Design review of a minibinder against a bacterial VRR-NUC domain protein

A phenylalanine on a strand of the target, a bacterial VRR-NUC domain-containing protein, marks the middle of this binding site. To one side lies a helix bearing lysines, and to the other a loop with a second phenylalanine. All structures and binding outcomes described here come from computation, and none has been measured.

Target sequence: MREENVTKNILKWLQNNKWEIVCFDFPQSGTGVLLHLNNTNRTEKNKGGIIPDIIAVRNGIAVFFENKDRFYQPDFDKLVEIKTKLNYSDSLELLLSDYNISSIFYGIGVSDIKKEVDKCKLEINEIDFLISTNKKKEVIIHYDSNTIFSNA

Starting binder, 75 residues: QDRDWALRLLAALPRQLARQLVHEPVSDAEVRAMVRRTVERLVDDEGFSDEEVEELVDMASREALRLLREARRRQ

Predicted complex (target, then binder):
């Protein structure tokens, strides 16, 4: 399915599981939230910026999604950099300031295509969760290292 | 049931637009156009009538502009 539909299906699923959507982005929408690199001056603040596909919050936990229709290594590399260097931490703190967040987790949403999901699973140590979705709008949790999406 | 998720997302859109646009010289018409593009994608194939879509665009646009004006005053 198209990348936009991966995001739409996951948004529905998050909402149905009582997550509050902080921001979301569809490709070329112009409405996504730009996160800035830390210590960027005013004249260069858009350089190196990133736009998350979804940020949502529930029970003091925030989740950060990068979504694609297939396996896409650059998204994994981006999440690893964000997690290890904390290079967008000022923007994330500001964005999440009203939500009393104690933990942020980073993960991947993809189309539920076995070959593509299997490729994502090879990189599972780089992310906190892996979710797929299909044409029936079902969402499947393949990896959830911290029981992030548990309702119990 | 299916419509409740879309309505809750429309609460988020005004807030994210205000954050994105606080330092941008955008017109009210441009904000409305951005809202319309996103609302139409959200509700596509979800059973909303054209009238319902217009009502959602109106509500989300008014809230986005209200929040944007408030955010600009705080700058």

The binder meets that central residue, target Phe24, and its surroundings with its first two helices and the loop that follows them. Every substitution is in the binder, and each mutant is built on the running best, initially the starting design.

The first mutant combines Leu13His and Asp44Tyr. Leu13, in helix 1, rests against target Thr31, while the backbone of loop residue Asp44 hydrogen-bonds to target Lys8. Once these substitutions are made, the predicted interaction is about as strong as before, and neither is kept. Both new residues retain those contacts, which is unsurprising at position 44 because the bond comes from the main chain.

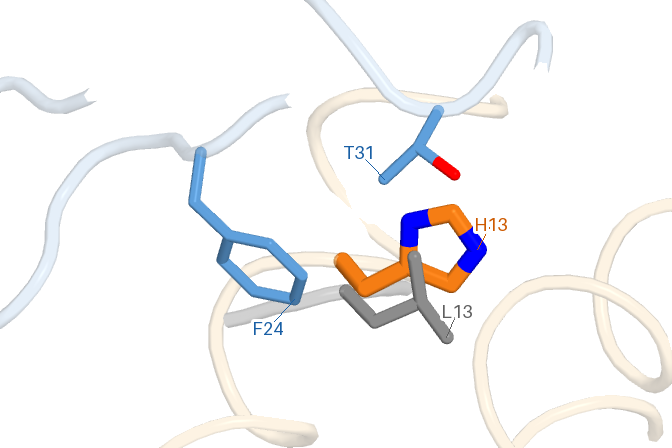
Leu13His near target Phe24 and Thr31, with the old side chain gray, the new one orange and target residues blue. Only one of the repeated predictions is pictured each time, with dashes for its possible hydrogen bonds; the text goes by what most predictions agree on, which may be fewer bonds.

Arg8Gln comes with His23Tyr. Arg8, in helix 1, hydrogen-bonds to target Gln15, and loop residue His23 only grazes target Lys45. Grafting the pair onto the running best leaves its modelled grip essentially unchanged, so the starting design stays. Glutamine makes the same hydrogen bond, suggesting that this contact needs no charge, and Tyr23 remains peripheral.

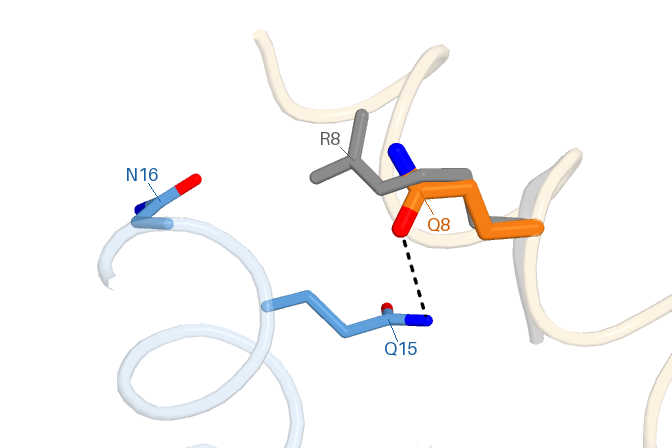
Arg8Gln beside target Gln15 and Asn16.

Trp5Gln and Asp44Pro alter both flanks of target Lys8. Trp5, in helix 1, lies against target Lys8 and Lys12, and Asp44 supplies its backbone bond. The binder bearing both is predicted to underperform the running best. Gln5 reaches target Asn16 but leaves Lys8, which also loses its bonds to the binder backbone at positions 42 and 44. Proline may distort that turn, though its effect cannot be separated from the loss of tryptophan.

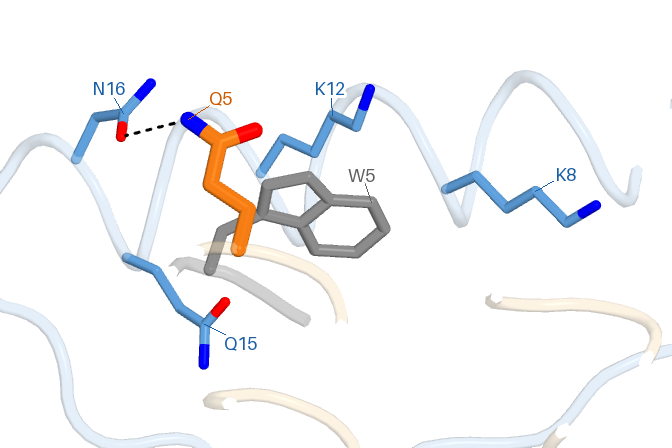
Trp5Gln with target Lys8, Lys12, Gln15 and Asn16.

Leu13Ala and Leu17Ile replace two helix 1 leucines that touch target Thr31. Following these substitutions, the complex shows impaired predicted binding. Ala13 contacts target Phe24 instead, and Ile17 has no lasting partner. The smaller alanine and the differently branched isoleucine probably leave the target loop less well covered.

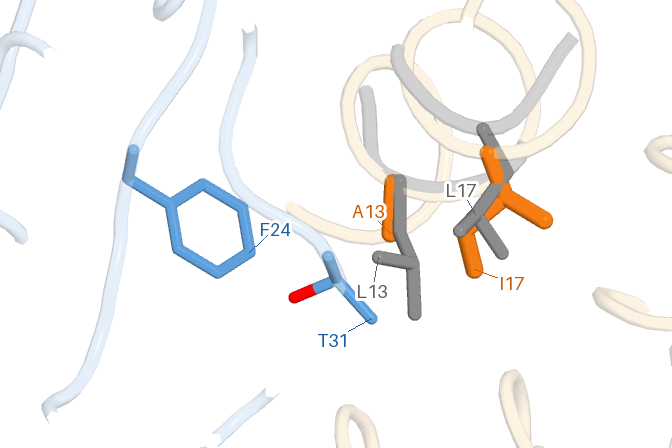
Leu13Ala and Leu17Ile near target Phe24 and Thr31.

Trp5Asp, Leu13Ser and Thr38Asn are tried together. Trp5 covers the target's helical lysines, Leu13 touches its Thr31, and Thr38, in helix 2, meets its Phe24 and Phe26 while bonding to Thr31. This mutant's computed binding is weaker than that of the running best. Asn38 keeps the hydrogen bond but leaves both rings, Ser13 scarcely reaches the target, and Asp5 loses target Lys8. Reduced nonpolar contact is a plausible shared cause.

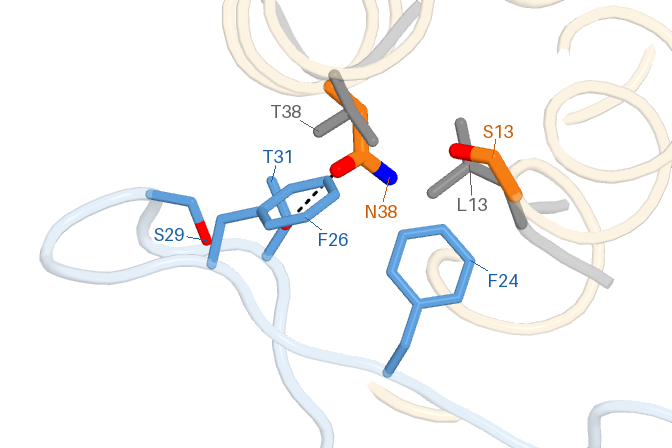
Thr38Asn and Leu13Ser with target Phe24, Phe26, Ser29 and Thr31.

Arg15Ala and Arg19Glu replace helix 1 arginines that respectively form a salt bridge with target Glu20 and lean on target Leu95. The mutant is expected to bind about as strongly as the running best and is not carried forward. Both contacts vanish without replacement, which suggests that they contribute little.

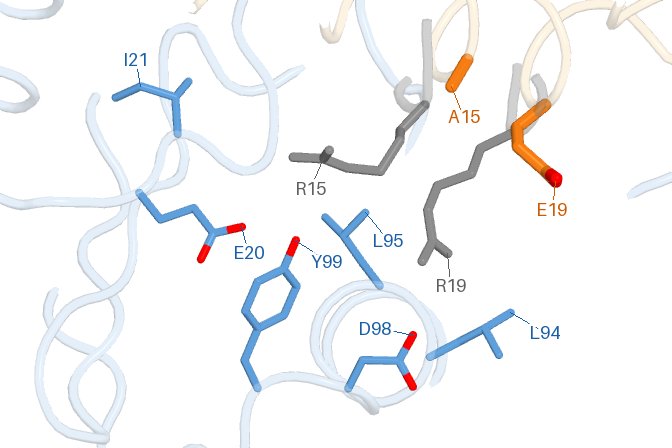
Arg19Glu and Arg15Ala with target residues including Glu20 and Leu95.

Ala12Phe, Arg37Gln and Leu42Phe span both interface helices. Ala12 grazes target Ile21, Arg37 bonds to the backbone of target Ser29, and Leu42 contacts target Phe24 and Phe26. Once all three are made, the modelled interaction is roughly preserved, and the running best stands. Phe12 reaches target Gln15, Ile21 and Phe24, and Phe42 trades target Phe24 for Leu11, while Gln37 loses the backbone bond. Gains and losses may cancel.

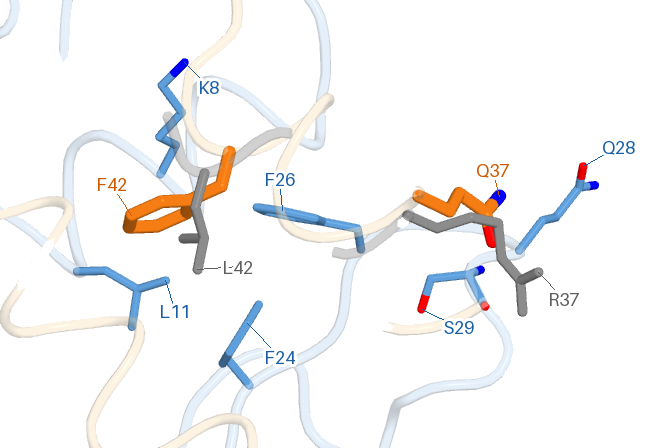
Leu42Phe and Arg37Gln with target Leu11, Phe24, Phe26 and Ser29 among the residues drawn.

Gln16Tyr is paired with Val43Glu. Gln16, in helix 1, sits against target Cys23, Phe24 and Val33 and hydrogen-bonds to the target backbone at Phe24 and Thr31; Val43, in helix 2, merely brushes target Lys8. Grafting these onto the running best loosens its predicted grip. Tyr16 makes only glancing contacts and Glu43 no steady ones. A glutamine amide can donate and accept hydrogen bonds through separate atoms, and tyrosine probably cannot reproduce that bridge between strand and loop.

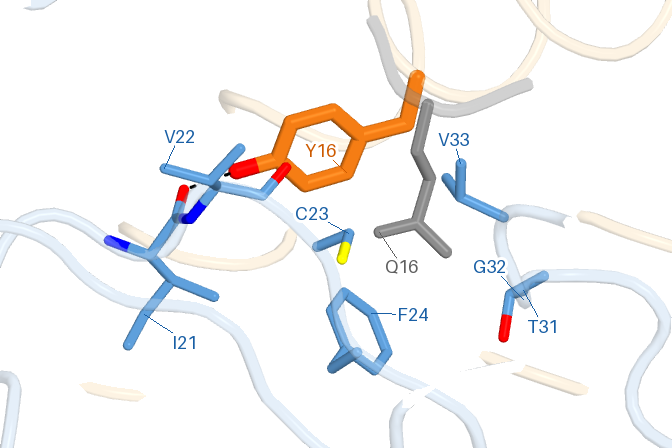
Gln16Tyr with target residues including Cys23, Phe24, Thr31 and Val33.

Leu9Arg comes with Arg37Tyr. Leu9, in helix 1, nestles among target Leu11, Ile21 and Phe24, while Arg37 holds the backbone of target Ser29. The binder bearing these is predicted to underperform the running best by a wide margin. No reliable bound arrangement emerges, so new contacts cannot be described. Placing a charge in a hydrophobic patch is the likeliest explanation.

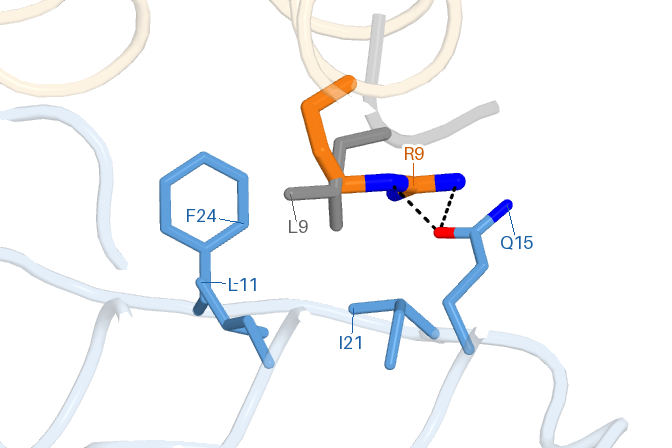
Leu9Arg with target Leu11, Gln15, Ile21 and Phe24.

Ala12Val accompanies Arg41Ile. Ala12 hardly reaches target Ile21, whereas Arg41, in helix 2, lies along target Phe26, forms a salt bridge with target Glu4 and bonds to the backbone of target Pro27. Following these substitutions, the complex shows greatly improved predicted binding, and this mutant becomes the running best. Val12 now meets target Phe24. Ile41 gives up the arginine's side-chain bonds but still touches target Glu4 and Phe26. Compact hydrophobic groups seem to suit the two rings, although neither substitution is tested alone.

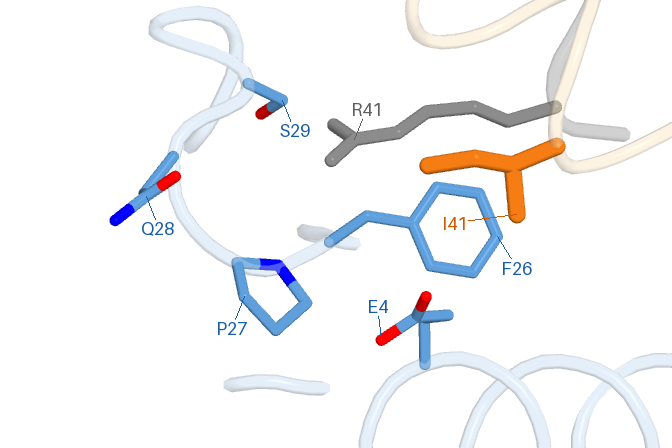
Arg41Ile with target Glu4 and the stretch from Phe26 to Ser29.

On this new background come Trp5Gln, Gln20Asn and Glu46Asp. Trp5 lies against target Lys8 and Lys12, Gln20 in helix 1 bonds to the backbone of target Leu34, and loop residue Glu46 pairs with target Lys8 and Lys137. Computed binding is on par with that of the running best, and none is retained. Gln5 bonds to target Asn16 and the Lys12 backbone, Asn20 adds a bond to the target's Gly32 backbone, and Asp46 pairs with target Lys8 and Lys12. These polar contacts may offset the missing ring.

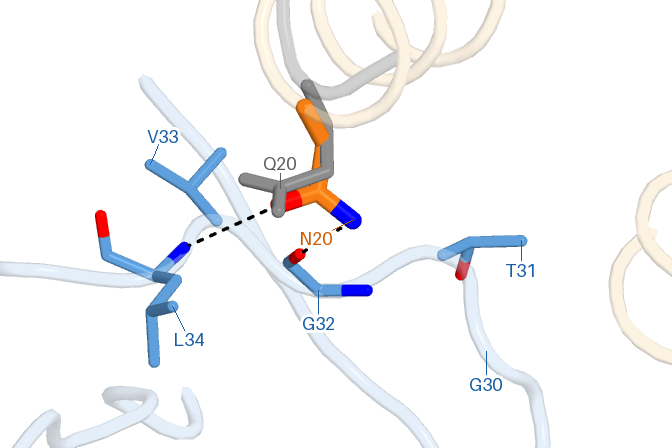
Gln20Asn beside the target loop from Gly30 to Leu34.

Arg8Tyr, Arg19Pro and Asp45Glu form the next mutant. In the running best, Arg8 touches target Gln15, Arg19 touches target Leu95, and loop residue Asp45 pairs with target Lys137. The mutant is expected to bind more strongly than the running best, and all three are carried forward. Tyr8 keeps the Gln15 contact, lies against target Ile21 and hydrogen-bonds to its backbone, while Pro19 and Glu45 have no steady partners. Tyrosine is thus the likeliest contributor, though it is not isolated here.

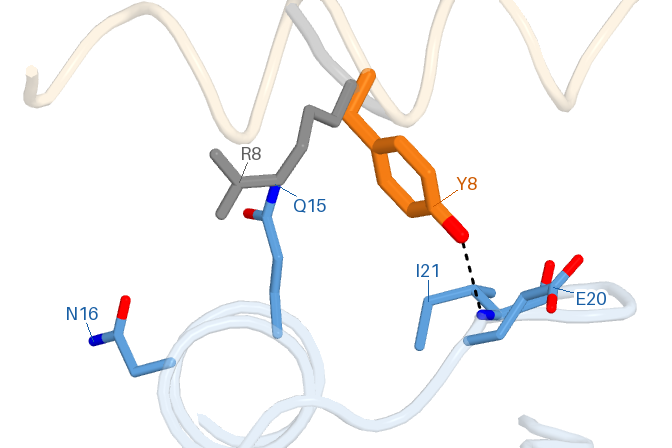
Arg8Tyr with target Gln15, Asn16, Glu20 and Ile21.

Pro14Ala is combined with Arg37Tyr. Pro14, in helix 1, has no lasting target contact, and Arg37 bonds to the backbone of target Ser29. Once both are made, the predicted interaction is strengthened, giving a new running best. Tyr37 lies along target Gln28 and Ser29 and bonds to the backbone of target Pro27. Ala14 makes no steady contact but may regularize its helix, so either change could help. The result also points to Leu9Arg as the problem in the earlier mutant containing Tyr37.

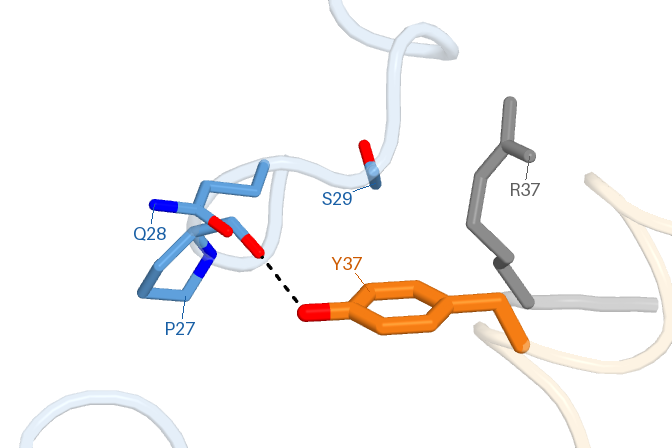
Arg37Tyr beside target Pro27, Gln28 and Ser29.

Trp5Gln returns with Tyr8Arg and Arg72Lys. Trp5 now contacts target Lys8, Lys12 and Gln15, Tyr8 engages target Gln15 and Ile21, and Arg72, in helix 3, has no steady partner. Grafting these onto the running best leaves its modelled grip about the same, and they are set aside. Gln5 bonds to target Gln15 and Asn16, Arg8 only skims target Gln15, and Lys72 stays unengaged. The contacts do not readily explain why losing both rings costs so little.

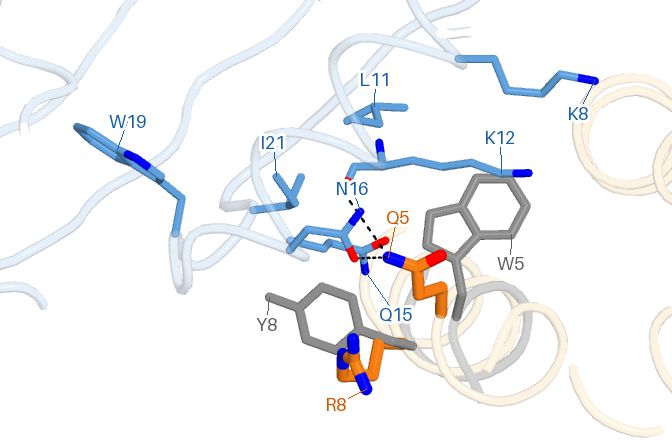
Trp5Gln and Tyr8Arg with target residues including Lys12, Gln15, Asn16 and Ile21.

Trp5Leu, Val12Trp and Val43Glu follow. Trp5 lies along the target helix, Val12 fits against target Ile21 and Phe24, and Val43 grazes target Lys8. The binder bearing them is predicted to fall far below the running best. Leu5 loses target Lys8, and Glu43 remains marginal. Trp12 spreads over target Val22, Cys23 and Phe24, but binder Leu13 loses its Phe24 contact and binder Gln16 its bond to that residue's backbone. The indole may crowd out its neighbours, although the smaller phenylalanine was tolerated here in an earlier combination.

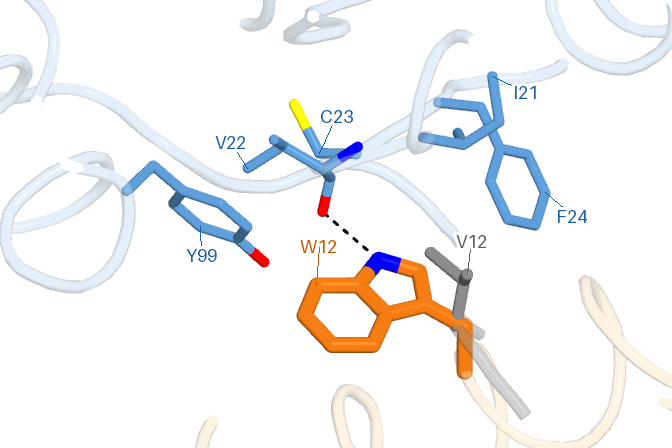
Val12Trp with target Ile21, Val22, Cys23, Phe24 and Tyr99.

Tyr37His is paired with Glu46Asp. Tyr37 follows the target loop from Pro27 to Ser29, and Glu46 forms salt bridges with target Lys8, Lys12 and Lys137. The mutant is computed to bind about as strongly as the running best, which stays in place. His37 retains the bond to the target's Pro27 backbone, and Asp46 still pairs with target Lys8 and Lys137, so the essential chemistry appears to survive.

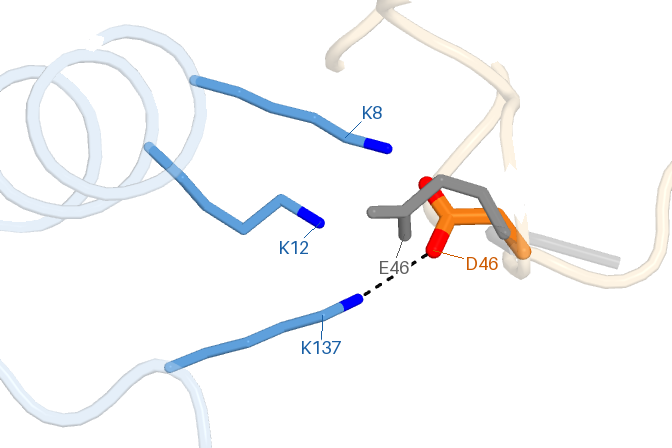
Glu46Asp with target Lys8, Lys12 and Lys137.

The overall best design carries Arg8Tyr, Ala12Val, Pro14Ala, Arg19Pro, Arg37Tyr, Arg41Ile and Asp45Glu. It is predicted to bind far better than the starting design, and its interface is modelled with confidence.

Final binder: QDRDWALYLLAVLARQLAPQLVHEPVSDAEVRAMVRYTVEILVDEEGFSDEEVEELVDMASREALRLLREARRRQ

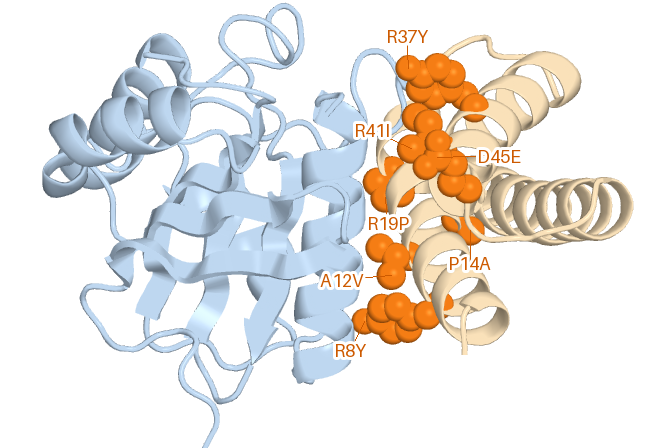
The final complex, with the target pale blue, the binder pale orange and side chains that differ from the start as orange spheres.

The predictions favor a binder that covers target Leu11, Ile21, Phe24 and Phe26 with moderately sized, mostly hydrophobic side chains: Leu9, Val12, Leu13, Thr38, Ile41 and Leu42. The largest gain comes with Val12 and Ile41 together. Around this core, they favor hydrogen bonds to the target backbone, notably from Gln16 and from a polar ring, tyrosine or histidine, at binder position 37. The target's lysines are met by the binder backbone at positions 41, 42 and 44 and by either acidic residue at 46. Binder positions 5 and 8 accept aromatic residues without always requiring them, and the arginines at 15 and 19 appear dispensable.

Because substitutions are always tested in groups, the warnings are inferences. The predictions argue against a charge at binder position 9, tryptophan at 12, tyrosine at 16, proline at 44, and stripping nonpolar contact from positions 13, 17 and 38.